Side-chain substitutions in a nanobody designed against the thioesterase FadM

The target is the acyl-CoA thioesterase FadM from Aquamicrobium: MTWEMQTALRFRDFDYLGHMTATSYLAFVEEARVAWLSQATNGEPPAYVVATQTLDFHREILPADGPIRIMIDAQLISPRKVSVSEKLVGVDGHLHASSSAILVGWDTAGRCPRPFTEAEKLLFCDVADGDRSVTEAGDDKGV

The starting binder is a nanobody (VHH): DVQLQASGGGSVQAGGSLRLSCVASQNISRFNIMGWYRQVPGSQRERVALIGDQGSSRAGSVEGRFTISRDNAKNSIYLQMNNLKPEDSAVYYCRAVGSSDYWGQGTQVTVSS

Predicted complex (target, then binder):
């Protein structure tokens, strides 16, 4: 499952030379991760930490490239760790940046790693033998 | 409780299009995730497309062909299915996930080669 969202570019995302800084790229990626993982919470902020982060710059982002699409693919690699790949794609379809990271599920109260929930795993790619977590349910036409 | 009513299935030739609709009996803004699943007889249901407040997901097998959308005013989600293939033939189910998990009835999609 590839998740995507669209976001507008803001004046403050660019430096005085009209260039987007590495910090701004990471801010977009982080905002997308929060939006993506918030689908698995009940109004609480998503709880994770970043163990590793790589960011590759392919093409300069300019204001005219917006709105940008941020695409996320994620694969569970252990009960507590997910591998994420992100792409930043301009309005014209060009790949501007790519990102990869290892995210670790976080227990905010205990301040320690935790397993990802079943709700969070709905957001991740299927295992090699397909998605077997979907429960069969009968039809219900409440009339 | 929440009722989900799916419609829009039917028979179509390969390369054709269909649009599925799922109408909820309550305000859909209360669900974290809604989406479409499909099932072929003898197999388990598979995820087709999901939609939340800020983004959407699609299975790789339908990338570029299917588009999920939502209309909060009509308490509905939709699946626009373009360039249909015989492999897309299945019963399609809508799902709403929040504090509880709700399924609609299926709608049959049949694609002839």
């Amino acid at each position: 499952m590839t998740w995507e969202m669209q976001t507008a570019l803001r004046f403050r995302d660019f430096d005085y030379l009209g260039h987007m800084t590495a910090t701004s790229y990471l801010a977009f990626v982080e905002e997308a991760r929060v939006a993506w993982l918030s689908q698995a919470t009940n109004g609480e902020p998503p709880a994770y930490v970043v163990a590793t982060q790589t960011l590759d710059f392919h093409r300069e982002i300019l204001p005219a490239d917006g709105p940008i699409r941020i695409m996320i693919d994620a694969q569970l690699i252990s009960p507590r760790k997910v591998s994420v790949s992100e792409k930043l794609v301009g309005v014209d379809g060009h790949l501007h940046a790519s990102s990869s990271a290892i995210l670790v599920g976080w227990d905010t109260a205990g301040r320690c790693p935790r397993p990802f929930t079943e709700a969070e795993k709905l957001l991740f790619c299927d295992v090699a033998d397909g998605d077997r977590s979907v429960t069969e349910a009968g039809d219900d036409k409440g009339v | 409780d929440v009722q989900l009513q799916a419609s829009g299935g039917g028979s179509v030739q390969a390369g054709g299009s269909l649009r599925l609709s799922c109408v909820a009996s309550q305000n859909i803004s209360r669900f974290n995730i809604m989406g479409w699943y499909r099932q072929v007889p003898g197999s388990q249901r598979e995820r087709v497309a999901l939609i939340g407040d800020q983004g959407s997901s699609r299975a790789g097998s339908v990338e570029g062909r299917f588009t999920i959308s939502r209309d909060n005013a009509k308490n509905s989600i939709y699946l626009q299915m373009n360039n249909l293939k015989p492999e897309d033939s299945a019963v399609y189910y809508c799902r709403a996930v929040g504090s509880s998990d709700y399924w609609g009835q299926g709608t049959q999609v049949t694609v002839s080669s």

Residues are numbered sequentially along each chain, not by an antibody scheme. The site on FadM comprises Met1 and the strand from Thr2 to Met5, a helix bearing Ala35, Trp36 and Gln39, the loop residue Thr41, and the stretch from Leu122 to Asp126.

In the starting model, nanobody CDR2 lies along the strand, with backbone hydrogen bonds from Ser56 to target Glu4 and from Arg58 to target Thr2. CDR1 residues Asn32 and Ile33 rest against target Gln39. Framework Arg47 hydrogen-bonds to the target backbone at Leu122 and Phe124 and forms a salt bridge with target Asp126. All structures here are predicted, and every outcome is computed from them rather than measured.

1. Leu50 to Trp and Gln54 to Leu, both in CDR2, are together predicted to destabilize the complex greatly. In the starting design, Leu50 lies against target Met1 and Gln54 against target Ala35, whereas the variant cannot be placed reliably. The bulky indole may crowd the interface, but the two substitutions are not separated. The starting design remains the current lead.

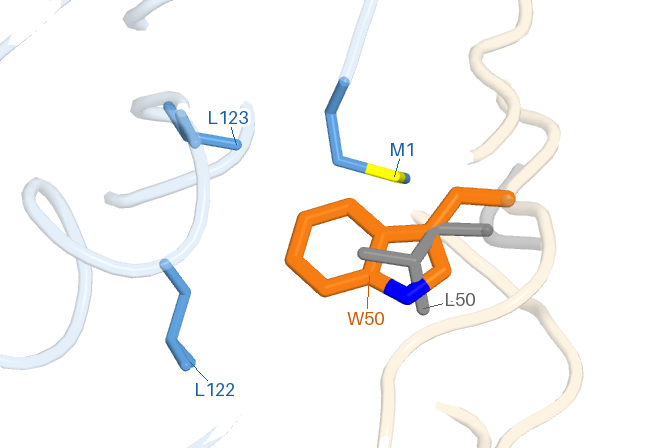
Leu50 to Trp is shown near target Met1, Leu122 and Leu123, with the old side chain gray, the new one orange and target residues blue. These views use one predicted model apiece and draw its polar contacts as dashes; the text follows the consensus of the predictions, so the two can differ.

2. Gly55 to Ser in CDR2, combined with Arg95 to Tyr in CDR3, comes out far behind in the prediction. Gly55 only grazes target Trp3, Glu4, Met5 and Gln39, as Arg95 does target Leu122. No dependable binding mode emerges for the variant, and such slight starting contacts do not explain why.

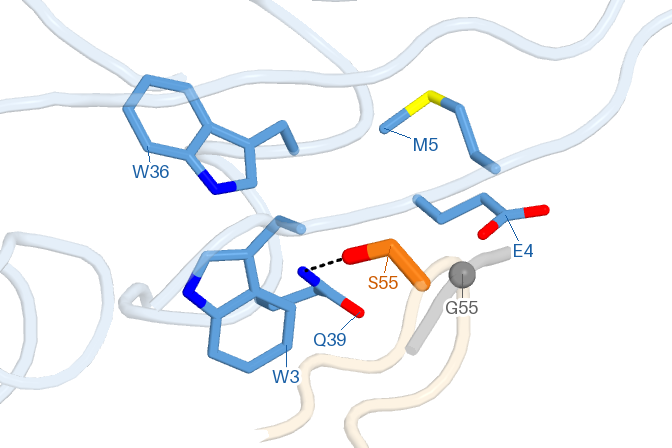
Gly55 to Ser is shown with target Trp3, Glu4, Met5, Trp36 and Gln39.

3. With Gly55 to Met and Ser56 to Phe in CDR2, the modelled interface improves. The long, flexible methionine reaches target Trp3, Glu4, Met5, Ala35, Trp36 and Ile72, apparently filling a largely hydrophobic pocket between strand and helix. Phe56 keeps the backbone bond to target Glu4 and adds packing against it. The nanobody shifts, bringing its Ile33 and Leu50 onto target Trp3 and taking its Gln54 off target Ala35, while Ser57 replaces Arg58 in bonding to the target Thr2 backbone. Both substitutions enter the current lead.

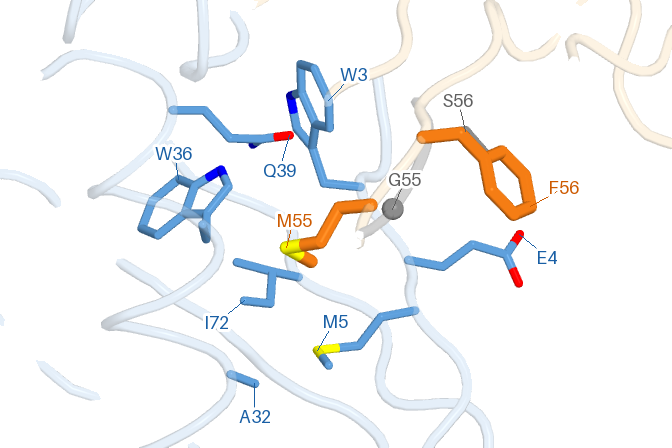
Gly55 to Met and Ser56 to Phe are shown with target Trp3, Glu4, Met5, Trp36 and Ile72.

4. Reverting Met55 to Gly is strongly disfavored by the calculation. The side chain that spans the target strand and helix is gone, and the complex is no longer modelled with confidence. Since Phe56 is still present, this round shows that the current lead depends on its methionine.

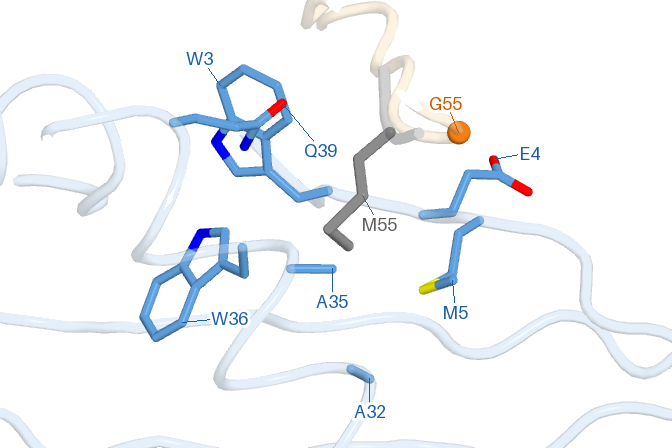
Met55 to Gly is laid onto the earlier design's pose, near target Trp3, Met5, Ala35 and Trp36.

5. Gly52 to Asn in CDR2 is predicted to impair binding. Where glycine only brushes target Trp3 and Gln39, asparagine packs against Gln39 and hydrogen-bonds to it. However, nanobody Ile33 loses its packing with target Trp3, so accommodating the amide may cost more than the new bond returns.

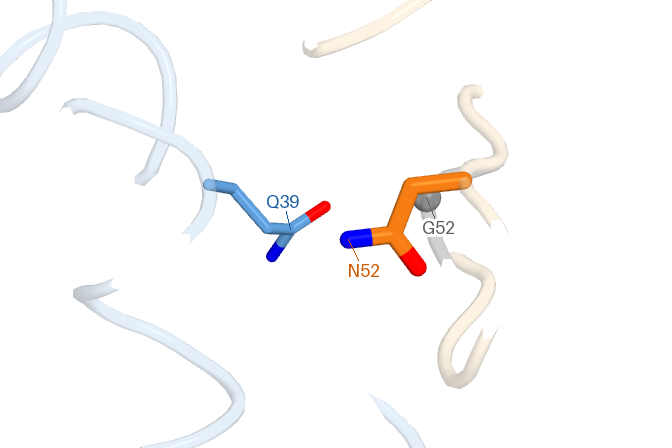
Gly52 to Asn is shown beside target Gln39.

6. Met55 to Ser comes out behind the current lead in the prediction. Serine touches and hydrogen-bonds to target Trp3 but is too short to reach the rest of the pocket. The nanobody shifts, withdrawing its Ile33 and Leu50 from Trp3, passing the target Thr2 bond from Ser57 back to Arg58, and setting Arg95 against target Leu122. A polar contact seems a poor exchange for broad nonpolar burial.

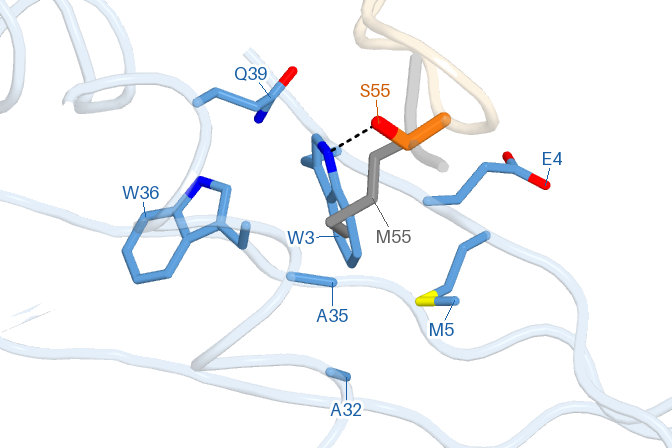
Met55 to Ser is shown with target Trp3, Met5, Ala35, Trp36 and Gln39.

7. When Met55 is changed to Val, the modelled interface deteriorates sharply. Valine still meets target Trp3, Glu4, Met5 and Trp36 and adds Gln39, but misses Ala35 and Ile72. The pose moves, and nanobody Ile33 leaves target Trp3. Because valine fares worse than serine, hydrophobicity alone appears insufficient, and branching close to the backbone may fit poorly here.

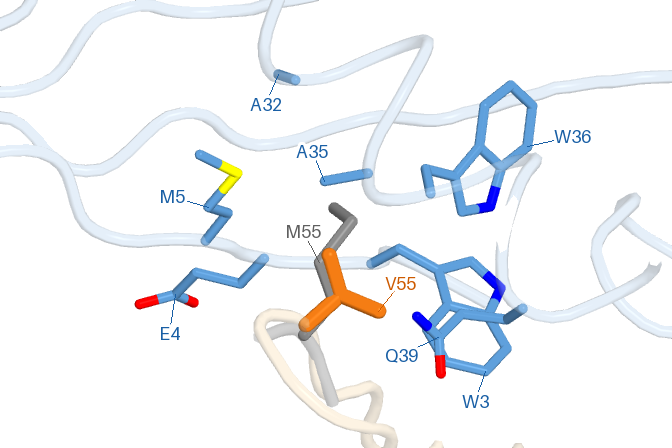
Met55 to Val is shown among target Trp3, Glu4, Met5, Ala35, Trp36 and Gln39.

8. Leu50 to Val with Ser57 to Gln, both in CDR2, is predicted to impair binding severely. The shorter valine keeps target Trp3 but loses Leu122. Glutamine lies along target Met1, Thr2 and Trp3 without serine's bond to the Thr2 backbone. In the altered pose, nanobody Asp53 and Gln54 gain contacts with the helix, but CDR1 releases target Gln39 and Thr41, and nanobody Arg58 approaches the like charge of target Arg69. Either substitution could be responsible.

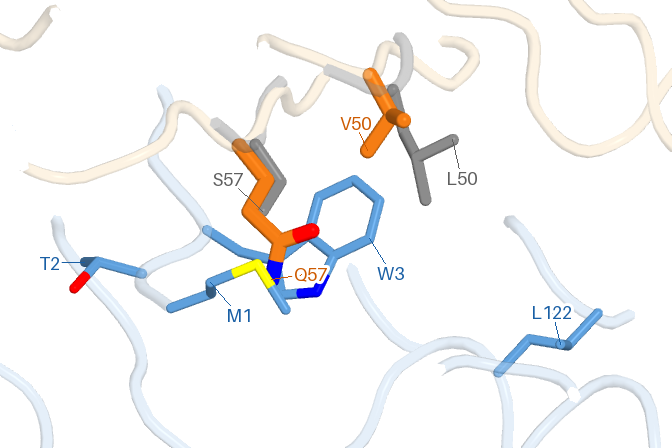
Ser57 to Gln and Leu50 to Val are shown with target Met1, Thr2, Trp3 and Leu122.

9. Gly52 to Ala and Ser57 to Leu together fall far behind in the prediction. The variant has no reliable placement, so its contacts are unknown. Leucine cannot reproduce the hydroxyl bond to target Thr2 and adds bulk beside the strand, although an effect of the alanine methyl near target Trp3 and Gln39 cannot be excluded.

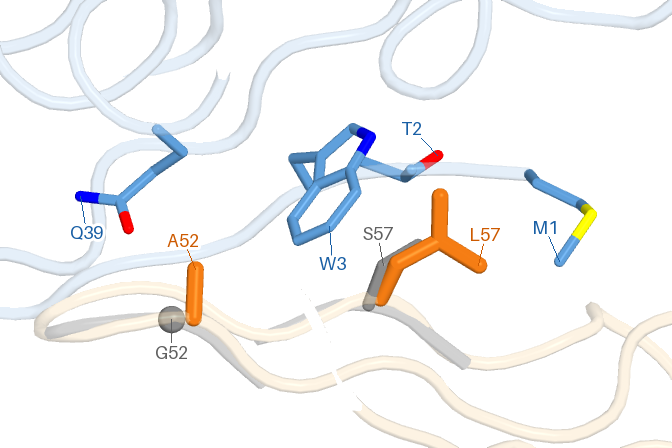
Ser57 to Leu and Gly52 to Ala are shown with target Met1, Thr2, Trp3 and Gln39.

10. Gly52 to Trp, paired with Arg95 to Tyr, is heavily disfavored by the calculation. The original residues make only glancing contacts, Gly52 with target Trp3 and Gln39 and Arg95 with target Leu122, and the variant yields no trustworthy complex. An indole may not fit where glycine stood, but Tyr95 also appears in round 2 and may contribute.

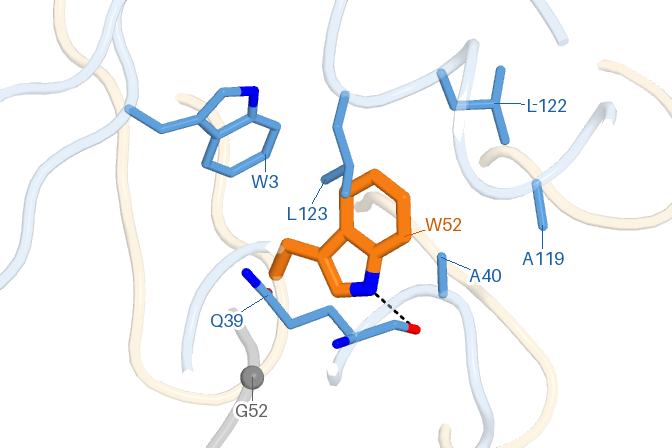
Gly52 to Trp is shown with target Trp3, Gln39, Leu122 and Leu123.

11. Phe56 to Lys in CDR2 and Asp101 to Lys in CDR3 are jointly predicted to destabilize the complex. Lys56 retains the backbone bond to target Glu4 but loses the ring's packing and gains no salt bridge. Lys101, replacing a residue with no lasting contact, merely skims target Asp139 and Asp140. Nanobody Ser57 also loses its bond to target Thr2, and nanobody Arg58 nears target Arg69. Placing positive charge near acidic residues seems insufficient here.

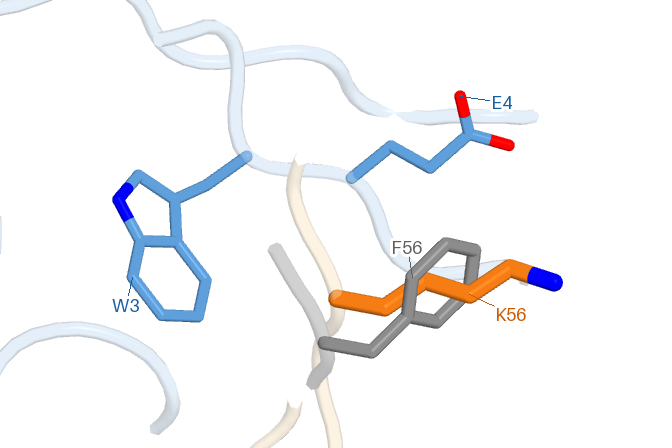
Phe56 to Lys is shown beside target Trp3 and Glu4.

12. With Arg58 to Tyr in CDR2 and Arg95 to Met in CDR3, the modelled interface deteriorates. Arg58 forms a salt bridge with target Glu4 in the current lead, whereas tyrosine just reaches target Thr2. Met95 gives up a faint contact with target Leu122, and the pose changes. The loss cannot be assigned to either substitution alone.

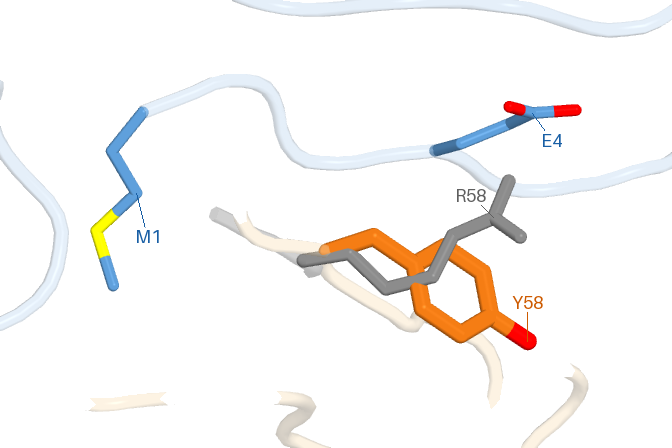
Arg58 to Tyr is shown with target Met1 and Glu4.

13. Ile33 to Asn in CDR1, together with Asp53 to Asn in CDR2, is disfavored by the calculation. Isoleucine packs against target Trp3 and Gln39, while its polar replacement scarcely meets Gln39. Position 53 loses its own light touch on that glutamine. Nanobody Asn32 no longer bonds to target Thr41, although nanobody Gln54 regains target Ala35. Lost nonpolar packing at position 33 is a plausible cause, but is not isolated.

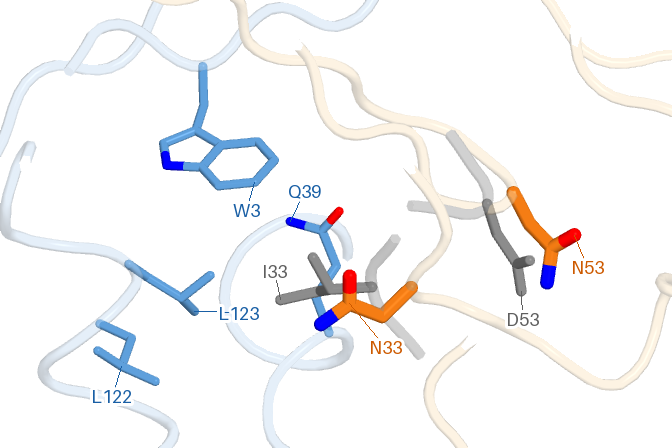
Ile33 to Asn and Asp53 to Asn are shown with target Trp3, Gln39, Leu122 and Leu123.

14. Asn32 to Ile in CDR1 with Met55 to Gly is predicted to weaken binding greatly. Isoleucine lacks the amide that bonds to the target Thr41 backbone, glycine vacates the pocket, and no credible arrangement results. Gly55 alone does comparable harm in round 4, so little can be inferred about position 32.

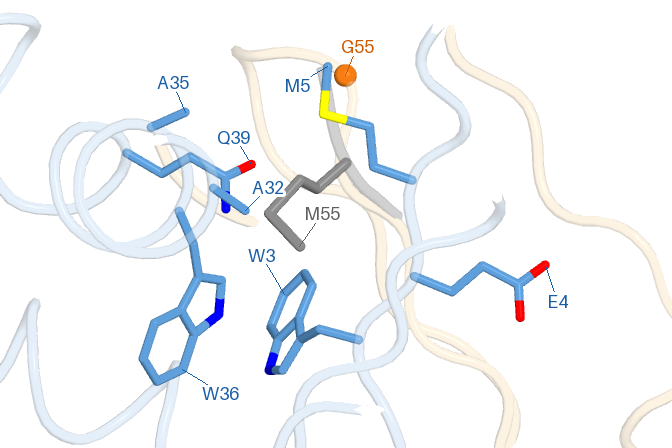
Met55 to Gly is shown with target Trp3, Met5, Ala35, Trp36 and Gln39.

15. Arg58 to Lys leaves the prediction essentially unchanged. Lysine keeps the positive charge but trades the salt bridge with target Glu4 for marginal contact with target Met1 and Thr2. That bridge therefore seems dispensable and is unlikely to explain round 12 by itself. The current lead keeps Arg58.

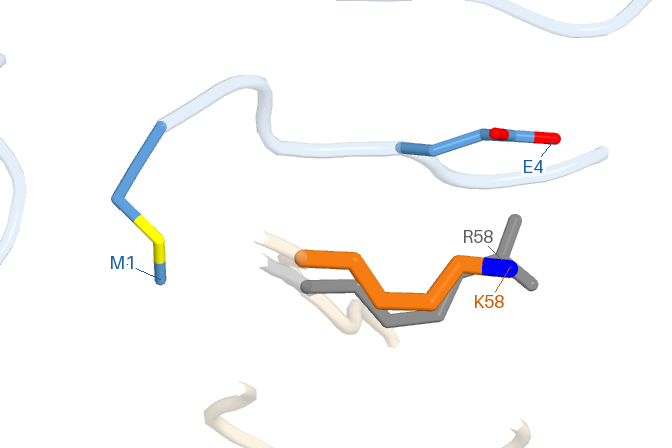
Arg58 to Lys is shown with target Met1 and Glu4.

16. Gly52 to Ser is predicted to stabilize the complex. Serine turns a slight contact with target Gln39 into packing and a hydrogen bond, while nanobody Met55 exchanges target Ile72 for Gln39. Asparagine makes the same kinds of contact in round 5, but the smaller serine does so without taking nanobody Ile33 off target Trp3, which may explain the difference. Ser52 joins the current lead.

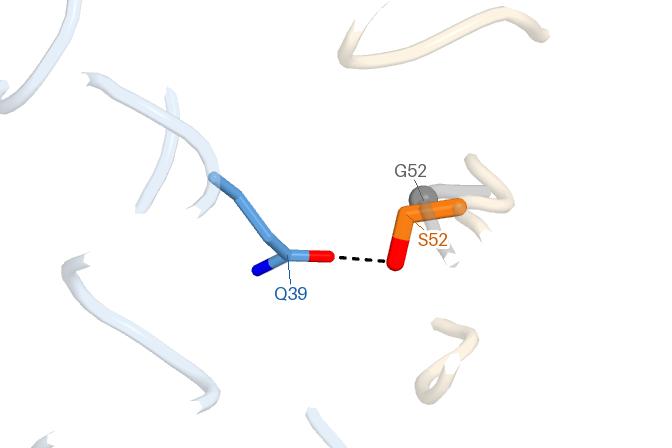
Gly52 to Ser is shown beside target Gln39.

17. Ser57 to Tyr comes out behind in the prediction. The ring spreads over target Met1, Thr2 and Trp3, but serine's bond to the Thr2 backbone disappears, and nanobody Leu50 loses target Met1 and Leu122. A large side chain here seems to gain contact at a neighbour's expense.

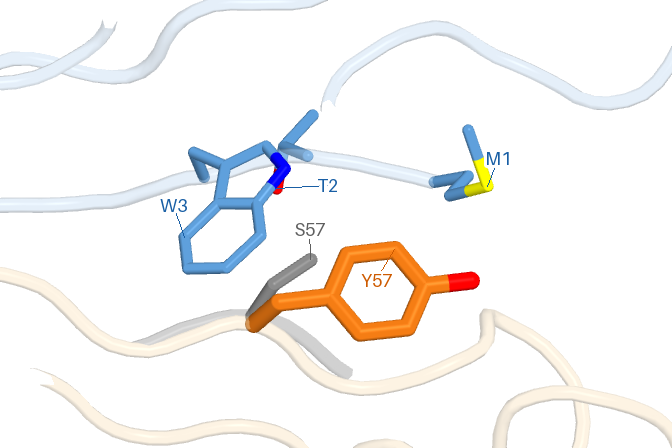
Ser57 to Tyr is shown with target Met1, Thr2 and Trp3.

18. Ser57 to Gly is predicted to improve binding. Glycine gives up serine's bond to target Thr2 and its packing against Trp3, and nanobody Asn32 loses packing with target Gln39. In return, nanobody Arg58 recovers its backbone-to-backbone bond with Thr2. Removing the side chain probably lets the two main chains pair more easily. Gly57 is carried forward.

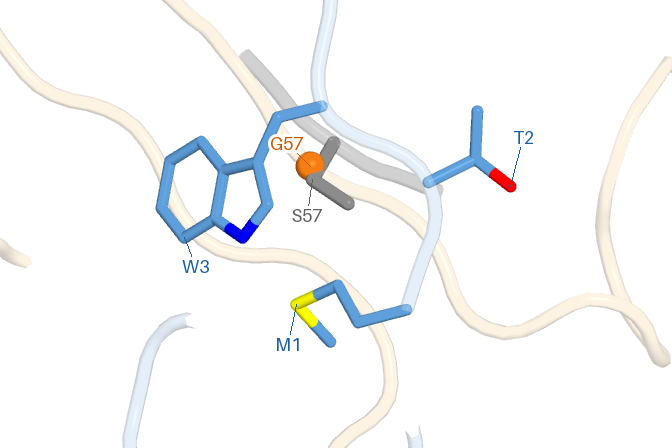
Ser57 to Gly is shown with target Met1, Thr2 and Trp3.

The best design overall carries Ser52, Met55, Phe56 and Gly57, all in CDR2. Its interface is modelled with confidence, and it comes out far ahead of the starting nanobody in the prediction.

Its sequence is: DVQLQASGGGSVQAGGSLRLSCVASQNISRFNIMGWYRQVPGSQRERVALISDQMFGRAGSVEGRFTISRDNAKNSIYLQMNNLKPEDSAVYYCRAVGSSDYWGQGTQVTVSS

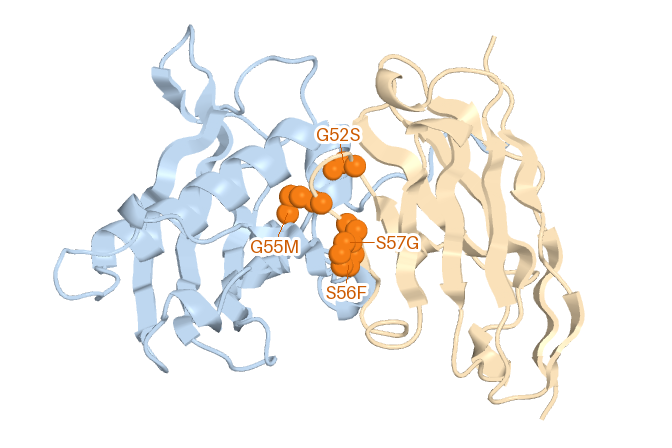
The whole final complex is shown with the target pale blue, the nanobody pale orange and the side chains that differ from the start as orange spheres.

Against FadM, the predictions favor above all a long, unbranched, hydrophobic side chain at binder position 55, where methionine lies among target Trp3, Met5, Ala35 and Trp36. They also favor backbone pairing of binder positions 56 and 58 with target Glu4 and Thr2, with glycine between them at 57. Phe56 adds packing, although its separate benefit is not established, and arginine and lysine fare alike at 58. At binder position 52, the preference is for a small hydrogen-bonding partner for target Gln39.

Around this core, the favored design retains Ile33 against target Gln39 and Leu50 against target Met1, Trp3 and Leu122. Its Asn32 bonds to the target backbone at Gln39 and Thr41, and its Arg47, which is never varied, keeps the salt bridge with target Asp126.

The calculations disfavor short or branched residues at binder position 55, bulky ones at 57, and asparagine at 52. Replacements at 33 and 50 also fare poorly, though only paired substitutions test them. In these models, an added contact tends not to help when it disturbs neighbouring packing around target Trp3 and Leu122.